# Fitting a nanobody to salmon louse MMP9

The surface this nanobody covers on MMP9 from Lepeophtheirus salmonis is a patchwork of short strands and loops. The strands supply aromatic rings and a pair of glutamates, while the loops add aspartates, asparagines and an arginine.

Target sequence, possibly one domain of the protein: MKTFLIATLLVAQYASSVLGCQTTTGENCIFPFTYREMTFSKCSKADYDKYWCATSVNSDGSFKTFGDCNSNCPMEIHSPTKECLTVGGIPCQFPFSYNGNTYSKCTSADNNGVKWCPINKYPGSSEAYHYEECNMTSQCEA

Starting nanobody: DVQLVESGGGLVQPGGSLRLSCAASESSNYLYYMAWYRQGPGEQRELVAVIRMGDRTDYADSVKGRFTISRDNAKNMVYLLMSNLRPEDTAVYYCNRGGWRPWGQGTQVTVSS

Backbone model:
Amino acid sequence: MKTFLIATLLVAQYASSVLGCQTTTGENCIFPFTYREMTFSKCSKADYDKYWCATSVNSDGSFKTFGDCNSNCPMEIHSPTKECLTVGGIPCQFPFSYNGNTYSKCTSADNNGVKWCPINKYPGSSEAYHYEECNMTSQCEA
Amino acid sequence: DVQLVESGGGLVQPGGSLRLSCAASESSNYLYYMAWYRQGPGEQRELVAVIRMGDRTDYADSVKGRFTISRDNAKNMVYLLMSNLRPEDTAVYYCNRGGWRPWGQGTQVTVSS
């Protein structure tokens, strides 16, 4: 945790936080962090109306505190005019399997008419494990 | 899995108010993003209000200015304060995270003169 910060700040606080990636109130962003078992290496709009990052993390890497990212931060950009997003602003993961069927877009199966998609899939698999309602004002019908 | 229990519904006259409650079975982890949905007779279940991280809120146009979503993370509770109620607000109201099953039983709100 030392002086190779300038040459090797690449290591602990490397990347964005050393290069001025802070919240709008001056806290350093910490990457990576996890939220809802998703791993983030950039500021995200997940479940928020602005780009945010963790400002502290628990021992398992999950975020503990957060803040609004400033303009110097790397942003995970998802456009609702180009992508199918959930109501939480998270990209749907297509294609996916559910109850023996394969889906390439949102479905209302087993969800009382509310259309949904997965937000996580197991690595290298069409099998998913977290789901959320589709934001049908985004590109979910193309 | 978080279990969500809705309560506080009832019969109310037009112009009246109700406060709905949503009790979560687990800690505030699932309260970072919470929403209220409603389903009227013969209708699809629709999103009514959301409360996001940092207590930022958004509402369906039909309820803006009349409904207020809030939460108390210490009690694992989410609320929907409904004011100036109209007959078209008659529905079963559900709280949910992200609009995915399982759904609770909901709480009936009936607005009639």

Residues are numbered sequentially along each chain, without an antibody numbering scheme. All structures and outcomes here are computed, and none has been checked by experiment. Each round changes the binder and is compared with the best design so far.

## Round 1: p.Gly99Met + p.Trp100Phe

This pair of CDR3 swaps brings a large predicted loss. Originally, the backbone of Gly99 hydrogen bonds to target Asn111, and Trp100 rests against target Tyr98, Asn111, Trp116 and Tyr131. The variant has no reliable pose. Methionine may crowd the loop, but the two effects cannot be separated here.

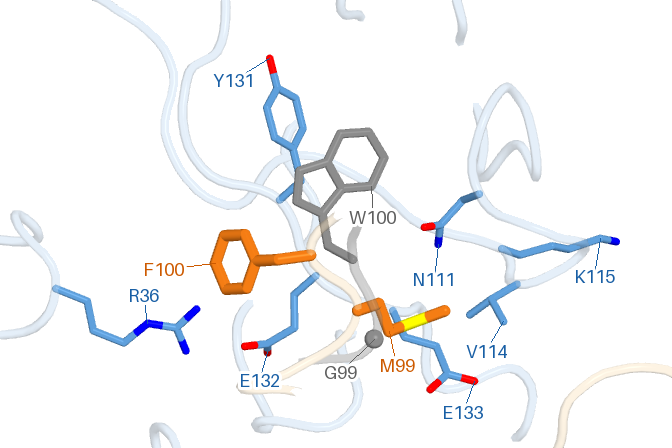
p.Gly99Met + p.Trp100Phe overlaid on the earlier pose near target Asn111 and Tyr131, with old side chains gray, new ones orange and target residues blue. Only one of the repeated predictions is pictured each time, with dashes for its possible hydrogen bonds; the description keeps to bonds found in a majority of the models.

## Round 2: p.Tyr33Phe + p.Arg52His + p.Trp100Phe

Together, these three swaps are predicted to be harmless, though they are not kept. In CDR1, Phe33 retains the tyrosine's contacts with target Asp47, Val87 and Gly88, suggesting the hydroxyl is dispensable. In CDR2, His52 keeps target Tyr48 but loses Asp47. Phe100 still meets target Trp116 and Tyr131, so a smaller ring seems adequate in this combination.

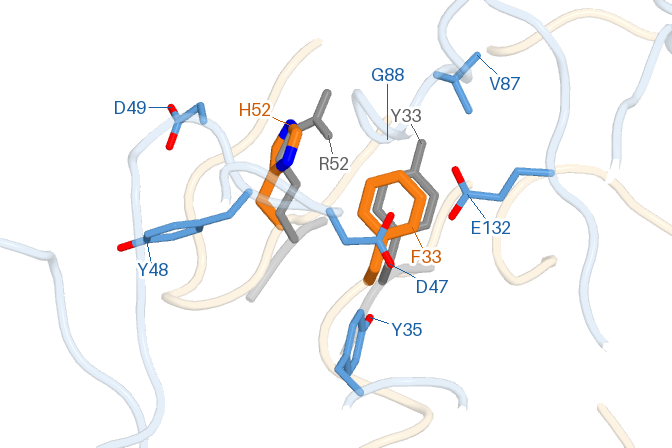
p.Tyr33Phe + p.Arg52His near target Asp47, Tyr48 and Val87.

## Round 3: p.Trp100Leu

Computed binding goes down with leucine at position 100, and tryptophan stays. Leu100 touches target Trp116, Tyr131 and Glu132 but gives up Tyr98 and Asn111. Phenylalanine lost those same two partners, so the likelier problem is that a branched side chain fits this aromatic patch less well than a flat ring.

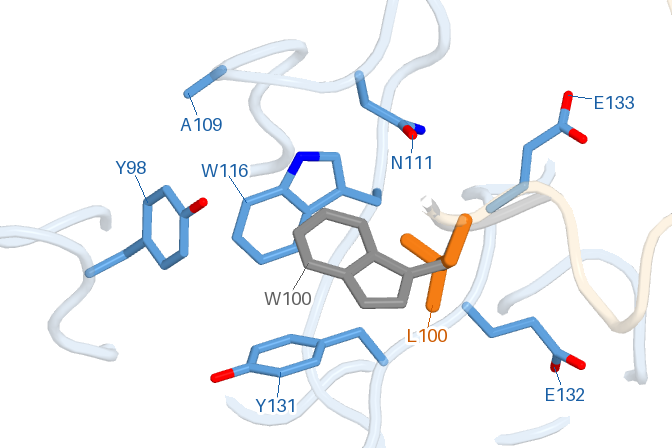
p.Trp100Leu near target Tyr98, Trp116 and Tyr131.

## Round 4: p.Gly54Met + p.Arg56Tyr + p.Arg97Gln

The combination is predicted to be harmful and is dropped. In CDR2, Met54 leans on target Tyr48 and Phe66, which glycine only grazed. Tyr56 keeps contact with target Asp49 but forfeits arginine's salt bridges to Asp49 and Asp68 and its hydrogen bond to Tyr48. In CDR3, Gln97 still touches target Arg36, now without a competing positive charge. No single swap can be blamed.

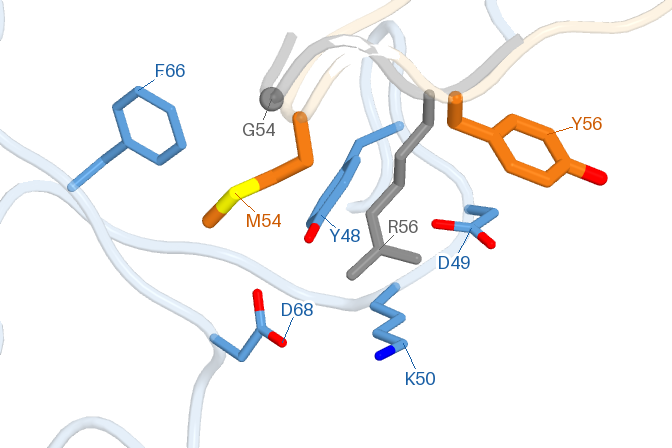
p.Gly54Met + p.Arg56Tyr near target Tyr48, Asp49, Phe66 and Asp68.

## Round 5: p.Gly99Trp

Tryptophan at position 99 sends computed binding sharply down, leaving no dependable pose. This time the glycine is replaced alone. Its contact with target Asn111 runs through the backbone, so the loop probably needs glycine's tiny size or flexibility to lie close to the target.

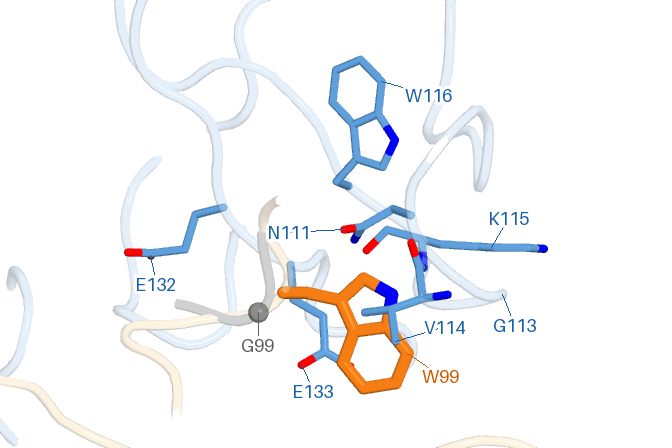
p.Gly99Trp overlaid on the earlier pose near target Asn111, Val114 and Glu133.

## Round 6: p.Arg97Met

Methionine at position 97 is a predicted loss. Arg97 lies against target Arg36, an apparently awkward meeting of positive charges, whereas Met97 hardly reaches it. Binder Tyr32 also loses target Tyr35. The lost packing may outweigh any relief from repulsion, and arginine stays.

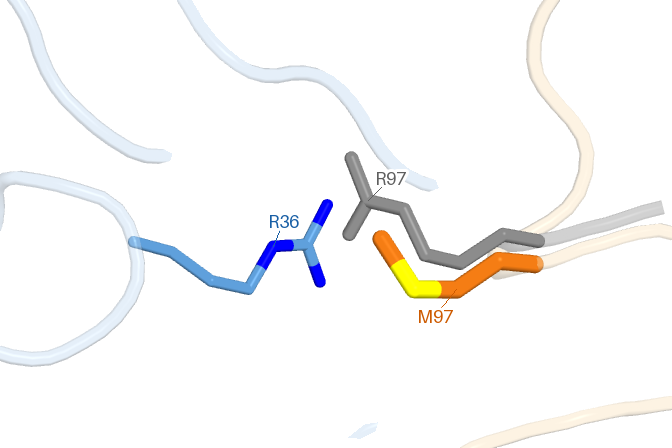
p.Arg97Met beside target Arg36.

## Round 7: p.Arg101Asn

Asparagine at this CDR3 position leaves computed binding about level. Arg101 hydrogen bonds to target Tyr98 and, through a backbone link, to Asn111. Asn101 instead bonds to the backbone of target Asp110. One polar attachment seems able to replace another, but the swap is not adopted.

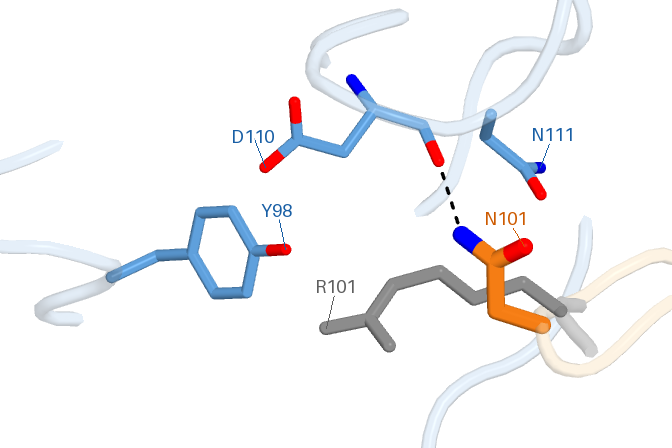
p.Arg101Asn near target Tyr98, Asp110 and Asn111.

## Round 8: p.Tyr32Ala + p.Arg56Lys

These two swaps are predicted to be neutral, so the starting design stands. In CDR1, Ala32 gives up most of tyrosine's contact with target Tyr35 and Phe63, although binder Asn29 now reaches Phe63. Lys56 stays against target Tyr48 and Asp49 without arginine's salt bridges. Neither original side chain appears essential.

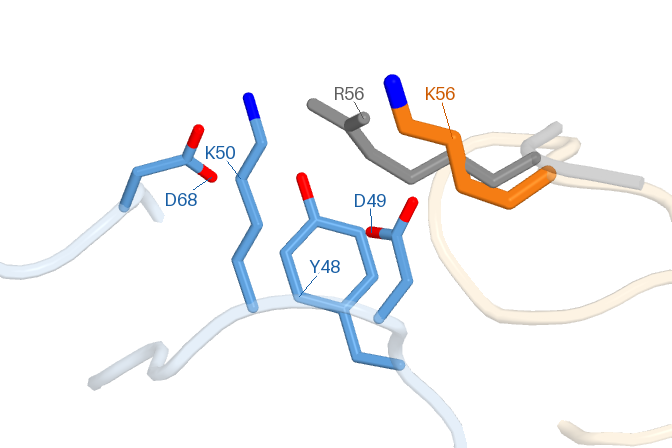
p.Arg56Lys near target Tyr48, Asp49 and Asp68.

## Round 9: p.Gly54Ala + p.Arg101His

The pair delivers a predicted gain and becomes the best design so far. Ala54 sets a methyl group against target Tyr48, and His101 trades arginine's hydrogen bonds for one to the backbone of target Asp110. In the framework, Gln44 gains contact with target Gly113, and Arg45 forms a backbone hydrogen bond with target Asn112. Asparagine made the same Asp110 bond without benefit, which hints at a role for alanine, but neither swap is tested alone.

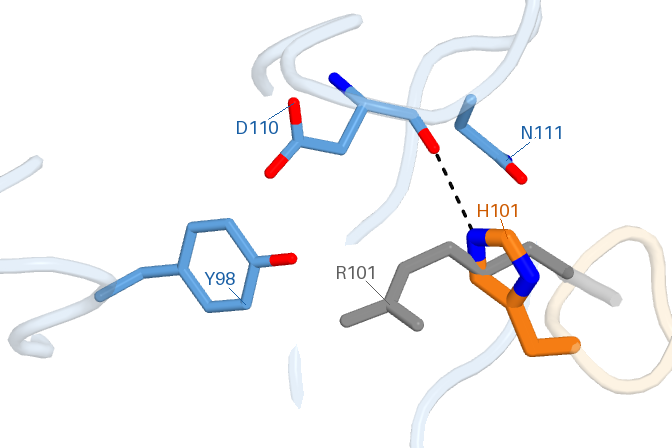
p.Arg101His near target Tyr98, Asp110 and Asn111.

## Round 10: p.Gly98His

Histidine at binder position 98 is predicted to be helpful and is carried forward. Glycine offered only a backbone hydrogen bond to target Glu133. His98 preserves it, adds hydrogen bonds to target Arg36 and Asp47, and touches Val87 and Glu132, while binder Arg97 stops packing against Arg36. Histidine can both donate and accept hydrogen bonds, which plausibly suits a site between opposite charges.

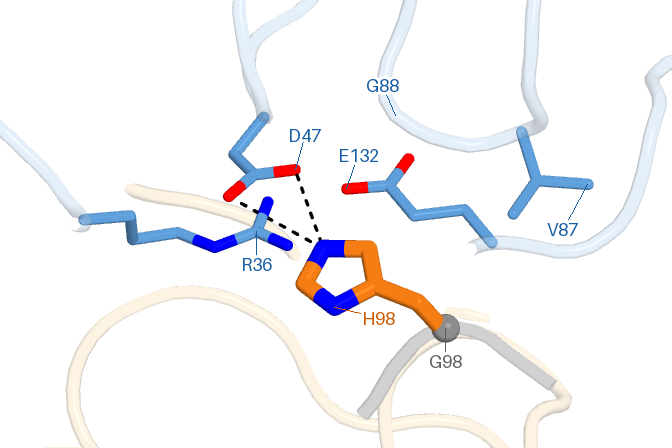
p.Gly98His among target Arg36, Asp47, Val87 and Glu132.

## Round 11: p.Ala54Gly + p.His98Gly + p.Trp100Phe

Computed binding falls steeply with these three swaps, and all are discarded. Gly54 loses its packing on target Tyr48, binder Gly98 loses the bonds to target Arg36 and Asp47, and Phe100 lets go of target Tyr98 and Asn111. Since phenylalanine was tolerated in round 2, the two returns to glycine probably account for much of the drop.

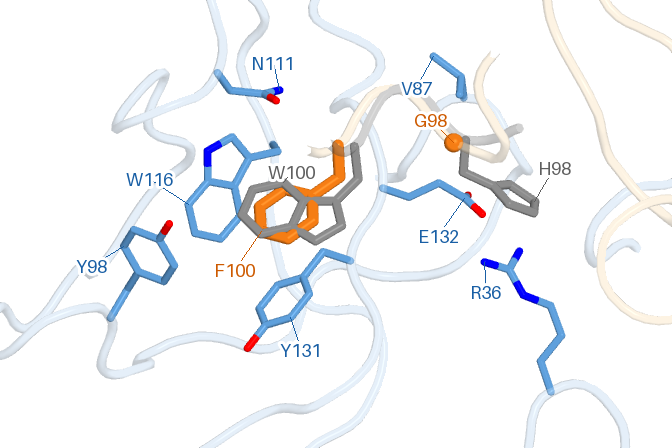
p.His98Gly + p.Trp100Phe near target Arg36, Trp116 and Tyr131.

## Round 12: p.Ser28Ile + p.Asn29Ser + p.Arg56Thr

With this trio, computed binding goes up, giving a new best design so far. CDR1 positions 28 and 29 make no steady target contact before or after. Thr56 replaces the salt bridge to target Asp49 with a hydrogen bond and removes a positive charge near target Lys50. Binder Met53 also gains packing on target Tyr35 and loses it on Asp47. Less repulsion may help, but an indirect effect from CDR1 remains possible.

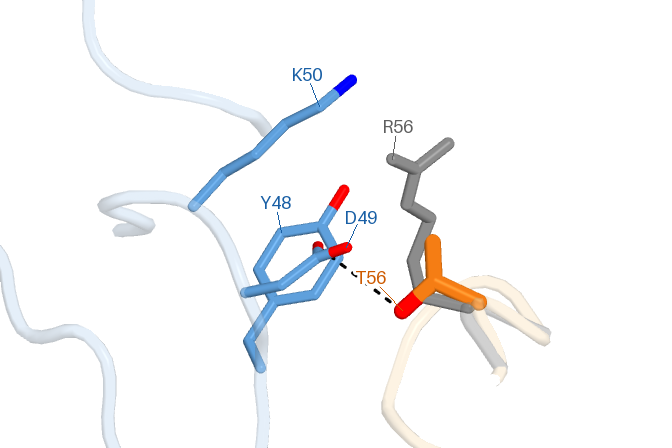
p.Arg56Thr near target Tyr48, Asp49 and Lys50.

## Round 13: p.Tyr33Gly + p.Arg52Phe + p.Thr56His

A large predicted loss follows from these swaps, and no trustworthy pose emerges. Previously, Tyr33 covered target Asp47 and Val87, Arg52 lay against target Asp47 and Tyr48, and Thr56 bonded to target Asp49. Deleting a ring while changing two polar neighbors of this acidic loop may simply remove too much support.

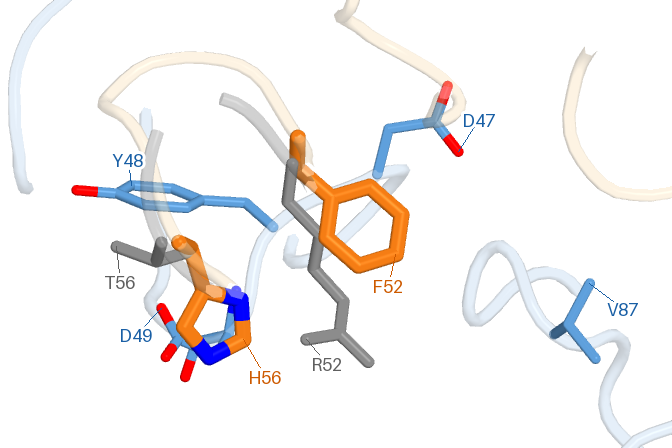
p.Tyr33Gly + p.Arg52Phe + p.Thr56His, showing the swaps at 52 and 56 overlaid on the earlier pose near target Asp47, Tyr48 and Asp49.

## Round 14: p.Gly99Val + p.Trp100Tyr

This CDR3 pair is predicted to be very harmful. The model cannot place the variant with confidence, so the fate of the contacts with target Asn111 and the aromatic patch is unknown. Valine is the stronger suspect, since every variant replacing Gly99 has lost its pose, while tyrosine preserves a ring at position 100.

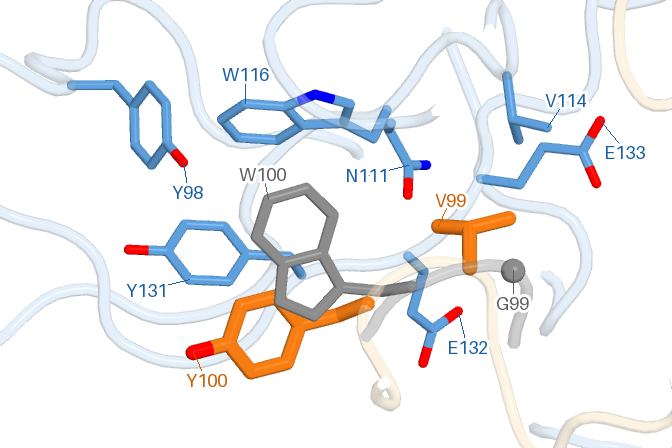
p.Gly99Val + p.Trp100Tyr overlaid on the earlier pose near target Asn111, Trp116 and Tyr131.

## Round 15: p.Tyr33Gln + p.Trp100Glu

These two swaps cause a severe predicted loss, again without a credible pose. Gln33 removes the ring that covered target Asp47 and Val87. Glu100 brings a negative charge to the position that faced target Trp116 and Tyr131, close to Glu132. Either could be responsible, and neither is kept.

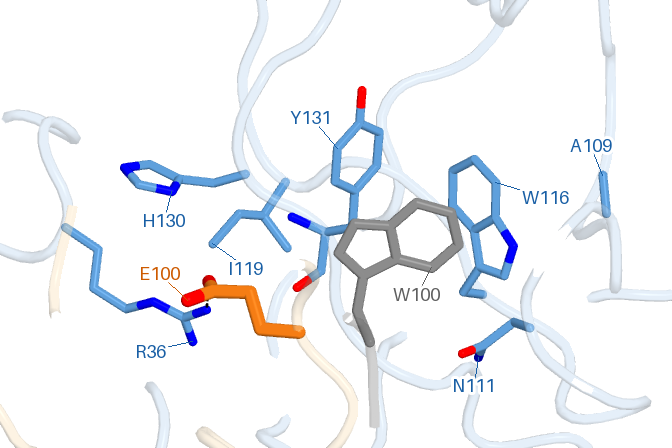
p.Trp100Glu near target Asn111, Trp116 and Tyr131.

## The resulting design

The overall best comes from round 12 and carries p.Ser28Ile + p.Asn29Ser + p.Gly54Ala + p.Arg56Thr + p.Gly98His + p.Arg101His. It has a confidently modelled interface and a large predicted gain over the start.

Final nanobody: DVQLVESGGGLVQPGGSLRLSCAASESISYLYYMAWYRQGPGEQRELVAVIRMADTTDYADSVKGRFTISRDNAKNMVYLLMSNLRPEDTAVYYCNRHGWHPWGQGTQVTVSS

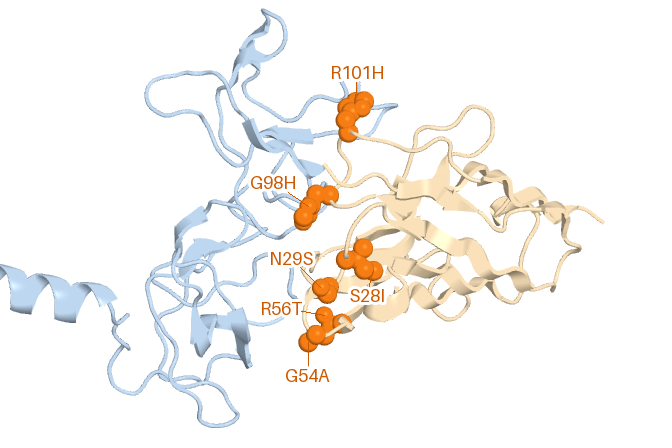
The final complex, with the target pale blue, the binder pale orange and side chains that differ from the start as orange spheres.

## What this target wants from a binder

In CDR3, the predictions favor histidine at binder position 98 to bridge target Arg36 and Asp47, glycine at 99 beside target Asn111, and an aromatic ring at 100 against target Trp116 and Tyr131. Arginine is preferred at 97 despite its like-charged neighbor, while 101 accepts several hydrogen-bonding side chains.

In CDR1 and CDR2, they favor a ring at 33, alanine at 54 against target Tyr48 and threonine at 56 beside target Asp49, although that evidence comes from combined swaps. Binder Met53, nestled among target aromatics, and framework residues Tyr37, Arg45 and Trp103 also carry the modelled interface but are never varied.

The predictions argue most strongly against replacing Gly99. They also discourage non-aromatic side chains at 33 or 100, and stripping position 98 back to glycine.